Scientist: The target is an HTH marR-type domain-containing protein from Actinomycetes.

Target sequence: MIFLLFNADRTVRRWIDARSADTGIGAAGAGVLFYLAGHENALIGDVTAALGASPSGISGLVNRLERGGCVTRSPDPDDARAVRLSLTPRGHASVARAHVLVGDLNEQLIAGFTASEVDVIGRWLEHVSRISINRE

Starting binder: SSEKEKKRLRREARRAAERFEREPGAEELIAVFYEAIRSGDAKAVTALIKAVKYFKKEKGNNSPAIDRLIRALERFRDALEN

Predicted starting complex, target first:
Amino acid sequence: MIFLLFNADRTVRRWIDARSADTGIGAAGAGVLFYLAGHENALIGDVTAALGASPSGISGLVNRLERGGCVTRSPDPDDARAVRLSLTPRGHASVARAHVLVGDLNEQLIAGFTASEVDVIGRWLEHVSRISINRE
Amino acid sequence: SSEKEKKRLRREARRAAERFEREPGAEELIAVFYEAIRSGDAKAVTALIKAVKYFKKEKGNNSPAIDRLIRALERFRDALEN
């Protein structure tokens, strides 16, 4: 089970990276963009926590996304020391493209399985994500 | 009727995107527009609607081409979700 999971994760990440090479964003950058699409003007600390990343790792990702024109920083109106992140129009367009790519991948991932079987697989993945592997 | 309606709304969205292509600054978005419209993925179209709305706000552009695109994408998204 565990090595099958590791191999599947590596395969999917390589597939995503290969199909998104022209954007320069990568899977980790896409994670930031997906979060911001659902959480407008999020605190950078909240993004860090949601992605389970280190502070230095997030700083690098955000810098690259900002240089790429996808993300902007602004001060928090209630606390000038706090940094908020938002998507630019280019950032939102990148989210749109990411959904197309994920949709194509999802079709391949579920090929040959029933809707009931896919539901069981999804419940199992959610279970694994919540047990003893939670970040502290 | 639902499949015919989706095909019609996709064509309308594509035509509206073609008109938007002439707007200053549109080139940074346009390739993504055609790919998302062709895919018929409701989440992709929803993200595209947001991209156009923020583009309108940032550029201060009140062109009818932008408004037509937003409305065409919204109708297409609604059809994809039903």

All structures and binding effects here are predicted from modelled interfaces, not measured.

Should V32K+A36V go into affinity maturation?

Colleague: No, it is predicted to undermine binding severely. In the starting binder, Val32 rests on target Ala93 and Ala36 grazes target Val100. The mutant has no reliable pose. Burying lysine's charge may be costly, but either substitution could be responsible.

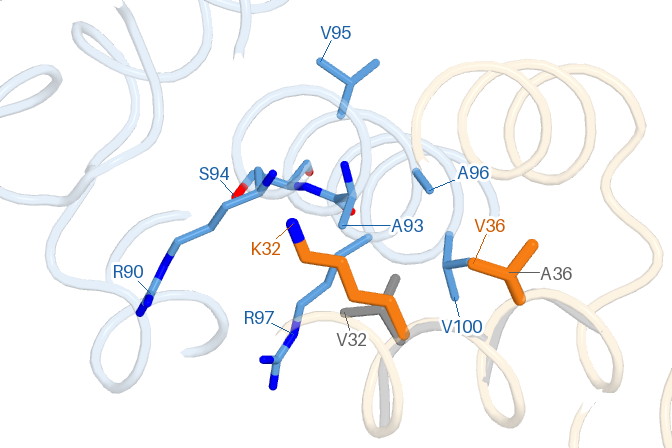
V32K+A36V overlaid on the earlier pose near target Ala93 and Val100, with old side chains gray, new ones orange and target residues blue. Throughout, dashed lines are the polar contacts of just the one model drawn; the discussion ignores those that don't recur across predictions.

Scientist: Compared with the parent sequence, does A44Y improve binding?

Colleague: No, predicted binding declines sharply. Ala44, on the binder's third helix, sits against target Ala96. Tyrosine cannot be placed with confidence, and I suspect the helices lie too close for its ring.

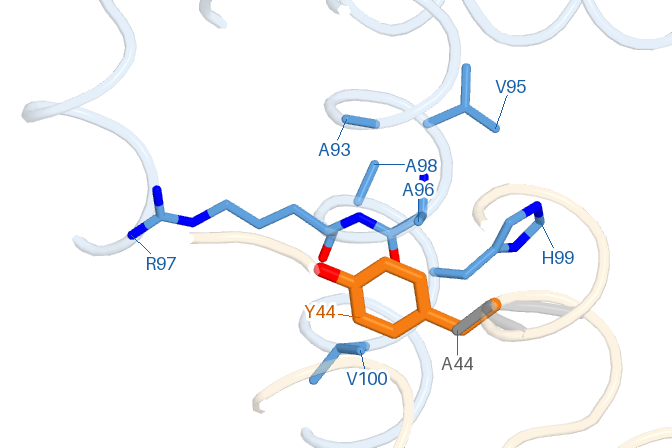
A44Y overlaid on the earlier pose near target Ala96, His99 and Val100.

Scientist: Suppose I claim A44I+F55Y beats the parent sequence. Do you agree?

Colleague: I disagree; it is expected to bind far worse. Binder Ala44 and Phe55 originally meet target Ala96 and Pro89 respectively, and their replacements' contacts are uncertain. Crowding at 44 would fit again, though F55Y may contribute.

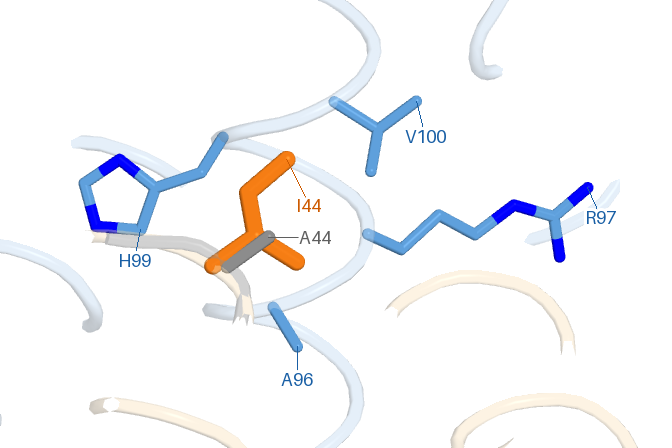
A44I overlaid on the earlier pose near target Ala96 and His99.

Scientist: Should L29K+E58K be carried forward?

Colleague: No, modelled binding suffers badly. Binder Leu29 and Glu58 both touch target Pro89, and no dependable pose emerges with the lysines. Losing leucine's nonpolar cover over the proline ring is one possible cause.

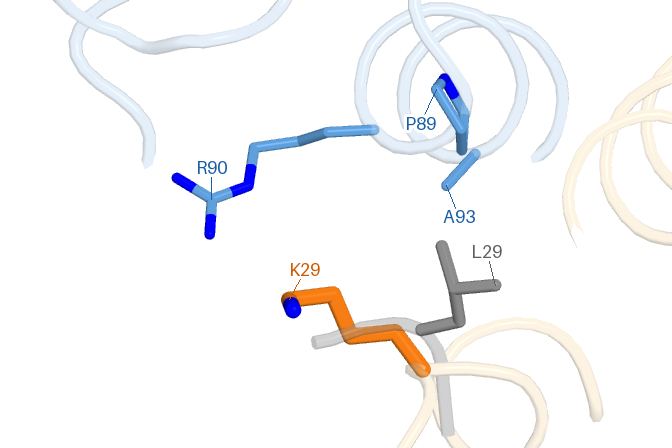
L29K beside target Pro89, Arg90 and Ala93.

Scientist: Does L29G+L48F improve on the parent sequence?

Colleague: No, computed binding falls steeply. Binder Leu29 lies against target Pro89, while binder Leu48 only brushes target Ala96. The mutant's placement is unresolved; glycine may leave a gap and loosen the helix, or phenylalanine may crowd its neighbours.

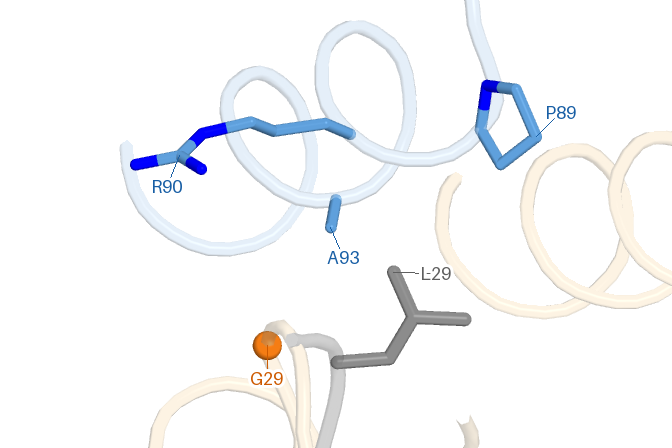
L29G overlaid on the earlier pose near target Pro89 and Arg90.

Scientist: My claim is that E35D+Y54F binds better. Agree or disagree?

Colleague: Disagree; it is predicted to bind worse. Binder Glu35 leans on target Val100, and binder Tyr54 hydrogen-bonds to target Glu40 while touching Pro89 and His92. Aspartate has less reach and phenylalanine lacks the hydroxyl, but without a trustworthy pose I cannot say which matters.

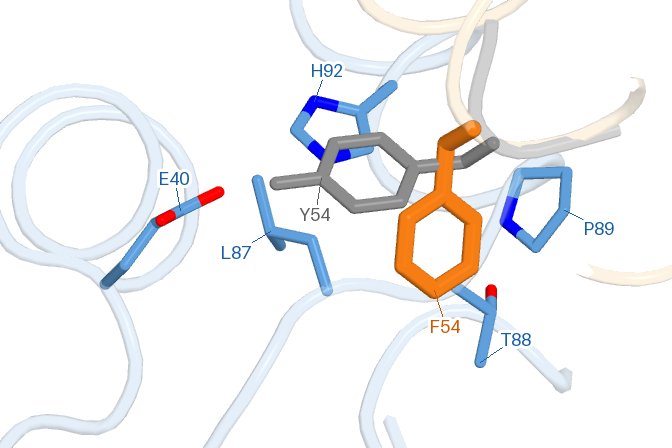
Y54F beside target Glu40, Pro89 and His92.

Scientist: Is A44L+Y54L worth including?

Colleague: No, it is expected to weaken binding greatly. It enlarges the alanine facing target Ala96 and removes the tyrosine bonded to target Glu40. The new contacts are unclear, but bulk at binder position 44 is again a suspect.

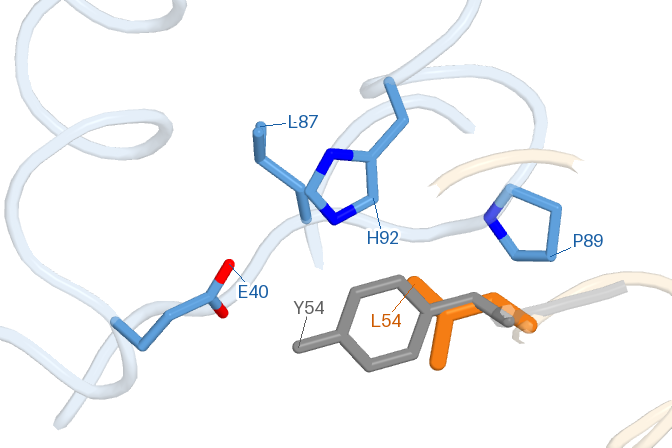
Y54L beside target Glu40, Pro89 and His92.

Scientist: Has binding improved with K43L+K50E?

Colleague: No, it declines in the prediction. Binder Lys43 contacts target His99, while binder Lys50 lies along target His92 and hydrogen-bonds to the target's Ala37 backbone. The mutant has no convincing pose. Glutamate cannot donate that bond, which may explain the loss.

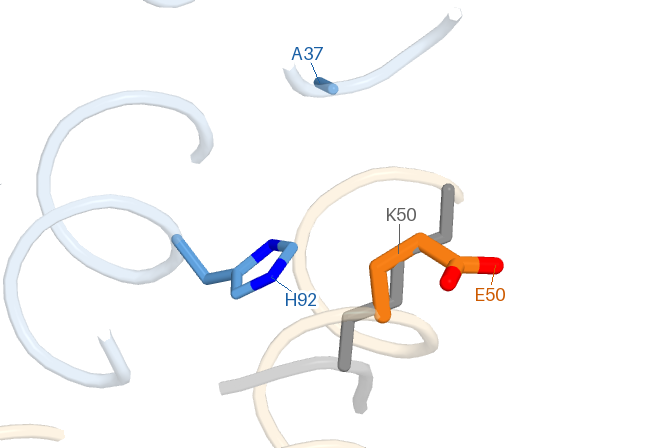
K50E beside target Ala37 and His92.

Scientist: Would you agree that D41E+F55Y is a better binder?

Colleague: No, it is modelled as worse. Asp41, in a binder loop, hardly reaches target His99, and binder Phe55 covers target Pro89. Both substitutions are conservative, and with the new pose uncertain, the contacts don't explain the decline.

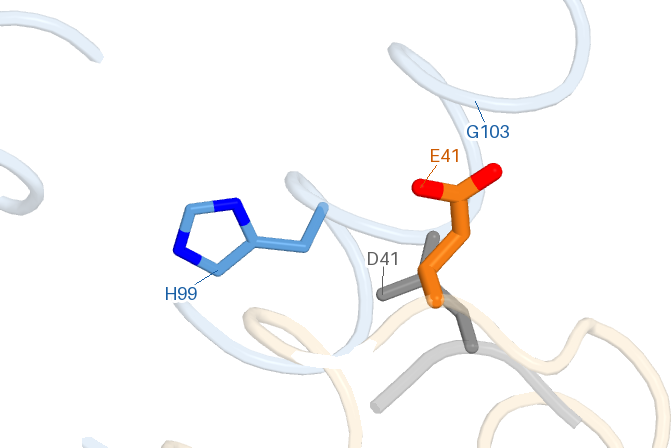
D41E beside target His99 and Gly103.

Scientist: Should D41N go into affinity maturation?

Colleague: Yes, it is predicted to boost binding greatly. Where aspartate made only glancing contact, binder Asn41 settles against target His99 and hydrogen-bonds to its backbone. The likely reason is that an amide can donate a hydrogen bond, whereas charged aspartate and glutamate cannot. Binder Leu29 also gains contact with target Arg90. This mutant becomes the parent sequence.

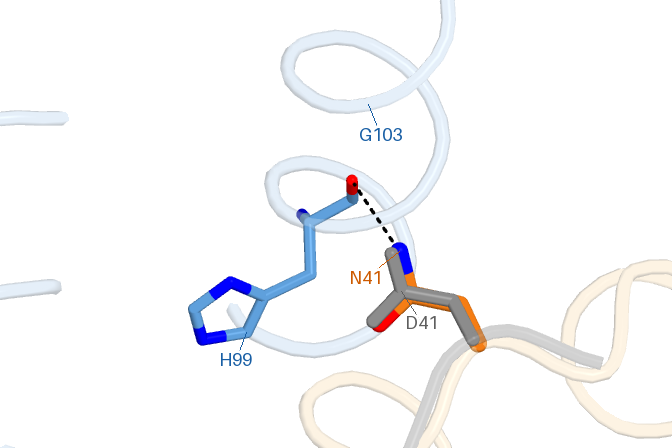
D41N beside target His99 and Gly103.

Scientist: Against that parent sequence, does L29Y+A47F improve binding?

Colleague: No, predicted binding drops heavily. Binder Leu29 meets target Pro89 and Arg90, and binder Ala47 nestles against target Val95 and Ala96. The rings may be too large for these spaces, though there is no firm pose to show it.

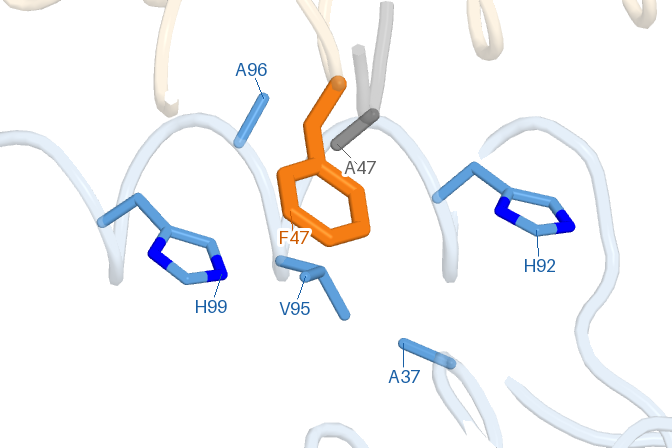
A47F beside target His92, Val95 and Ala96.

Scientist: Say I claim K43M binds better. Do you agree?

Colleague: I disagree; it is computed to be about equal. Methionine lies against target His99 as lysine does, suggesting that contact needs no positive charge. The parent sequence keeps Lys43.

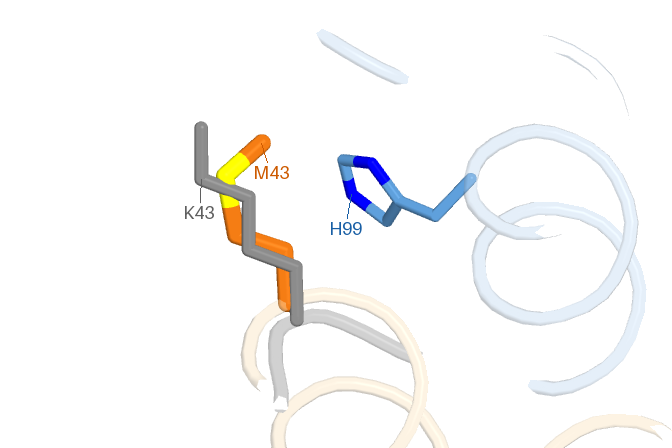
K43M beside target His99.

Scientist: Should E28L be taken forward?

Colleague: No, it is expected to damage binding severely. Binder Glu28 forms a salt bridge with target Arg90. The mutant cannot be positioned reliably, plausibly because leucine offers the arginine no charge partner.

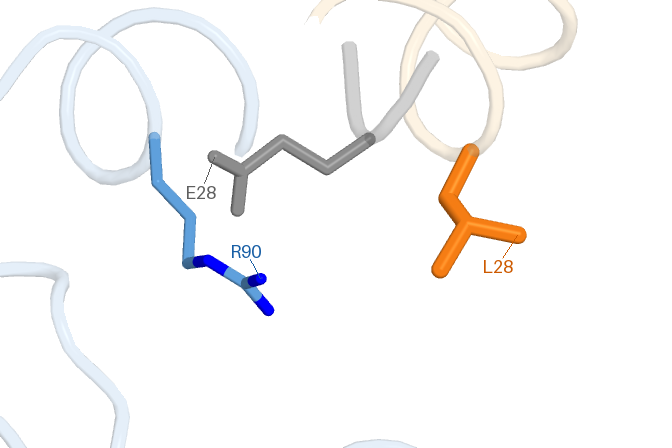
E28L overlaid on the earlier pose near target Arg90.

Scientist: Does V32I+A47H bind more tightly than the parent sequence?

Colleague: No, modelled binding declines. Binder Ile32 keeps valine's contact with target Ala93 but loses the one with Arg97. Binder His47 retains target Val95 and Ala96 and adds His99, while binder Ala51 gains target Pro89. The added contacts may not repay the lost one, or the cost of fitting histidine into alanine's space.

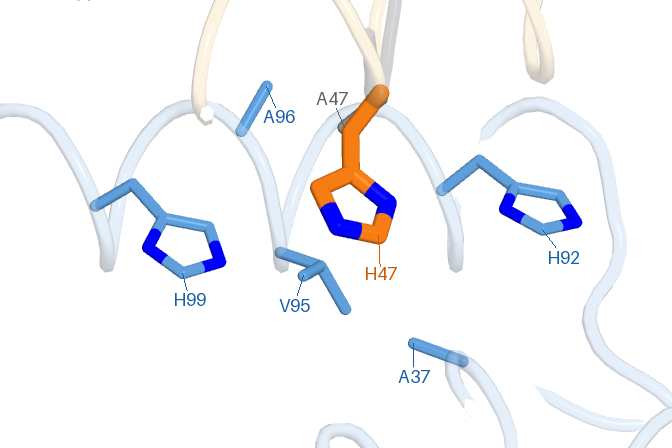
A47H beside target Val95, Ala96 and His99.

Scientist: I claim V32T+L48I is a better binder. Agree or disagree?

Colleague: Agree, it is predicted to bind better. Binder Val32 touches target Ala93 and Arg97; threonine, similar in shape, keeps Ala93 and hydrogen-bonds to Arg97. Binder Ile48 only skims target Ala96, where leucine now sits snugly in the parent sequence. The new bond may help, but neither substitution is isolated. Both are carried forward.

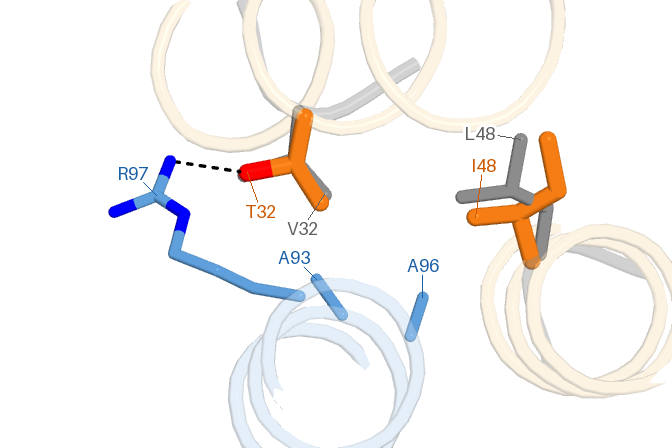
V32T+L48I beside target Ala93, Ala96 and Arg97.

Scientist: Should E35L+K43R go in?

Colleague: It is optional; predicted binding is essentially unaffected. Binder Leu35 and Arg43 meet target Val100 and His99 respectively, as their predecessors do, and binder Thr32 adds packing against target Arg97. The parent sequence stays as it is.

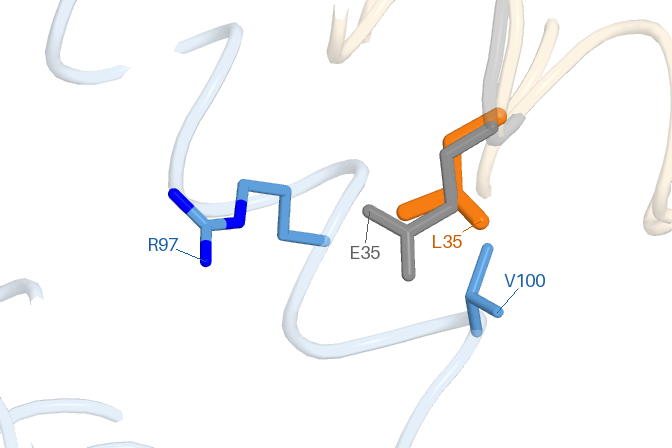
E35L beside target Arg97 and Val100.

Scientist: Does A36V+Y54S improve on the parent sequence?

Colleague: Yes, computed binding improves. Binder Ala36 scarcely reaches target Val100, whereas Val36 presses against target Ala96. Binder Ser54 keeps target Pro89 but gives up tyrosine's contact with His92 and hydrogen bond to Glu40. Binder Thr32 also gains packing against target Arg97. Valine may fill a nonpolar gap, though the credit belongs to the pair. Both join the parent sequence.

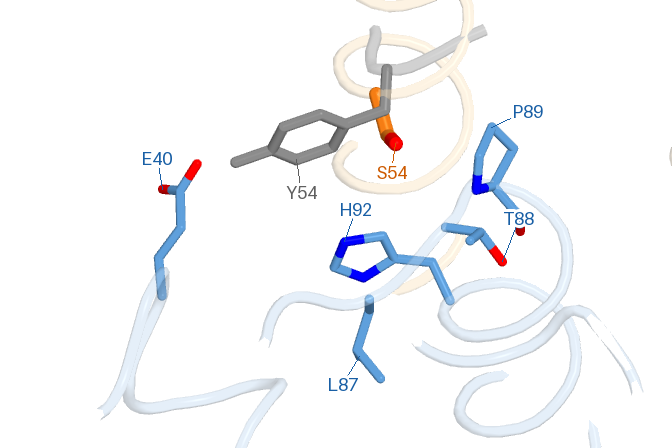
Y54S beside target Glu40, Pro89 and His92.

Scientist: Would you agree that E28D+K43L binds better?

Colleague: No, it is predicted to be about equal. Binder Asp28 preserves the salt bridge to target Arg90, and binder Leu43 takes over lysine's contact with target His99. At 28, charge seems to matter more than length. Neither substitution is kept.

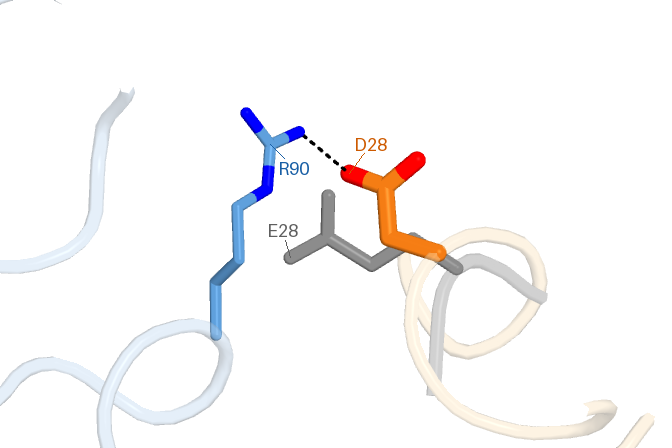
E28D beside target Arg90.

Scientist: Which design is best overall?

Colleague: The one carrying V32T+A36V+D41N+L48I+Y54S. It is predicted to bind far better than the start, with a confidently modelled interface.

Its sequence is: SSEKEKKRLRREARRAAERFEREPGAEELIATFYEVIRSGNAKAVTAIIKAVKSFKKEKGNNSPAIDRLIRALERFRDALEN

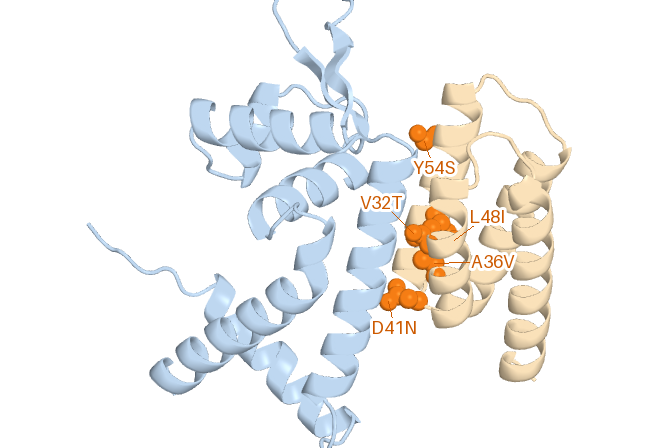
The final complex, with the target pale blue, the binder pale orange and side chains that differ from the start as orange spheres.

Scientist: So what does this target want from a binder?

Colleague: The predictions favor two helices fitted closely along the target helix from Pro89 to Val100. At the centre, they favor alanine at binder positions 44 and 47, facing target Ala96. Every mutant enlarging either fares worse, although only A44Y shows this alone. Binder Leu29 and Phe55 supply nonpolar cover for target Pro89 and seem worth keeping, on evidence from paired substitutions.

Around that centre, they favor well-matched polar groups on the binder: asparagine at 41 for the target's His99 backbone, which is the clearest gain, an acid at 28 for target Arg90, and probably lysine at 50 for the target's Ala37 backbone. Binder Thr32, bonded to target Arg97, is favored together with Ile48, as is binder Val36 with Ser54, so the bond to target Glu40 appears dispensable in that setting.

Binder position 43 accepts several long or nonpolar side chains, and 35 appears to accept leucine. The predictions argue against bulk at 44 and 47, against removing the acid at 28 and, less certainly, against lysine at 29 or 32.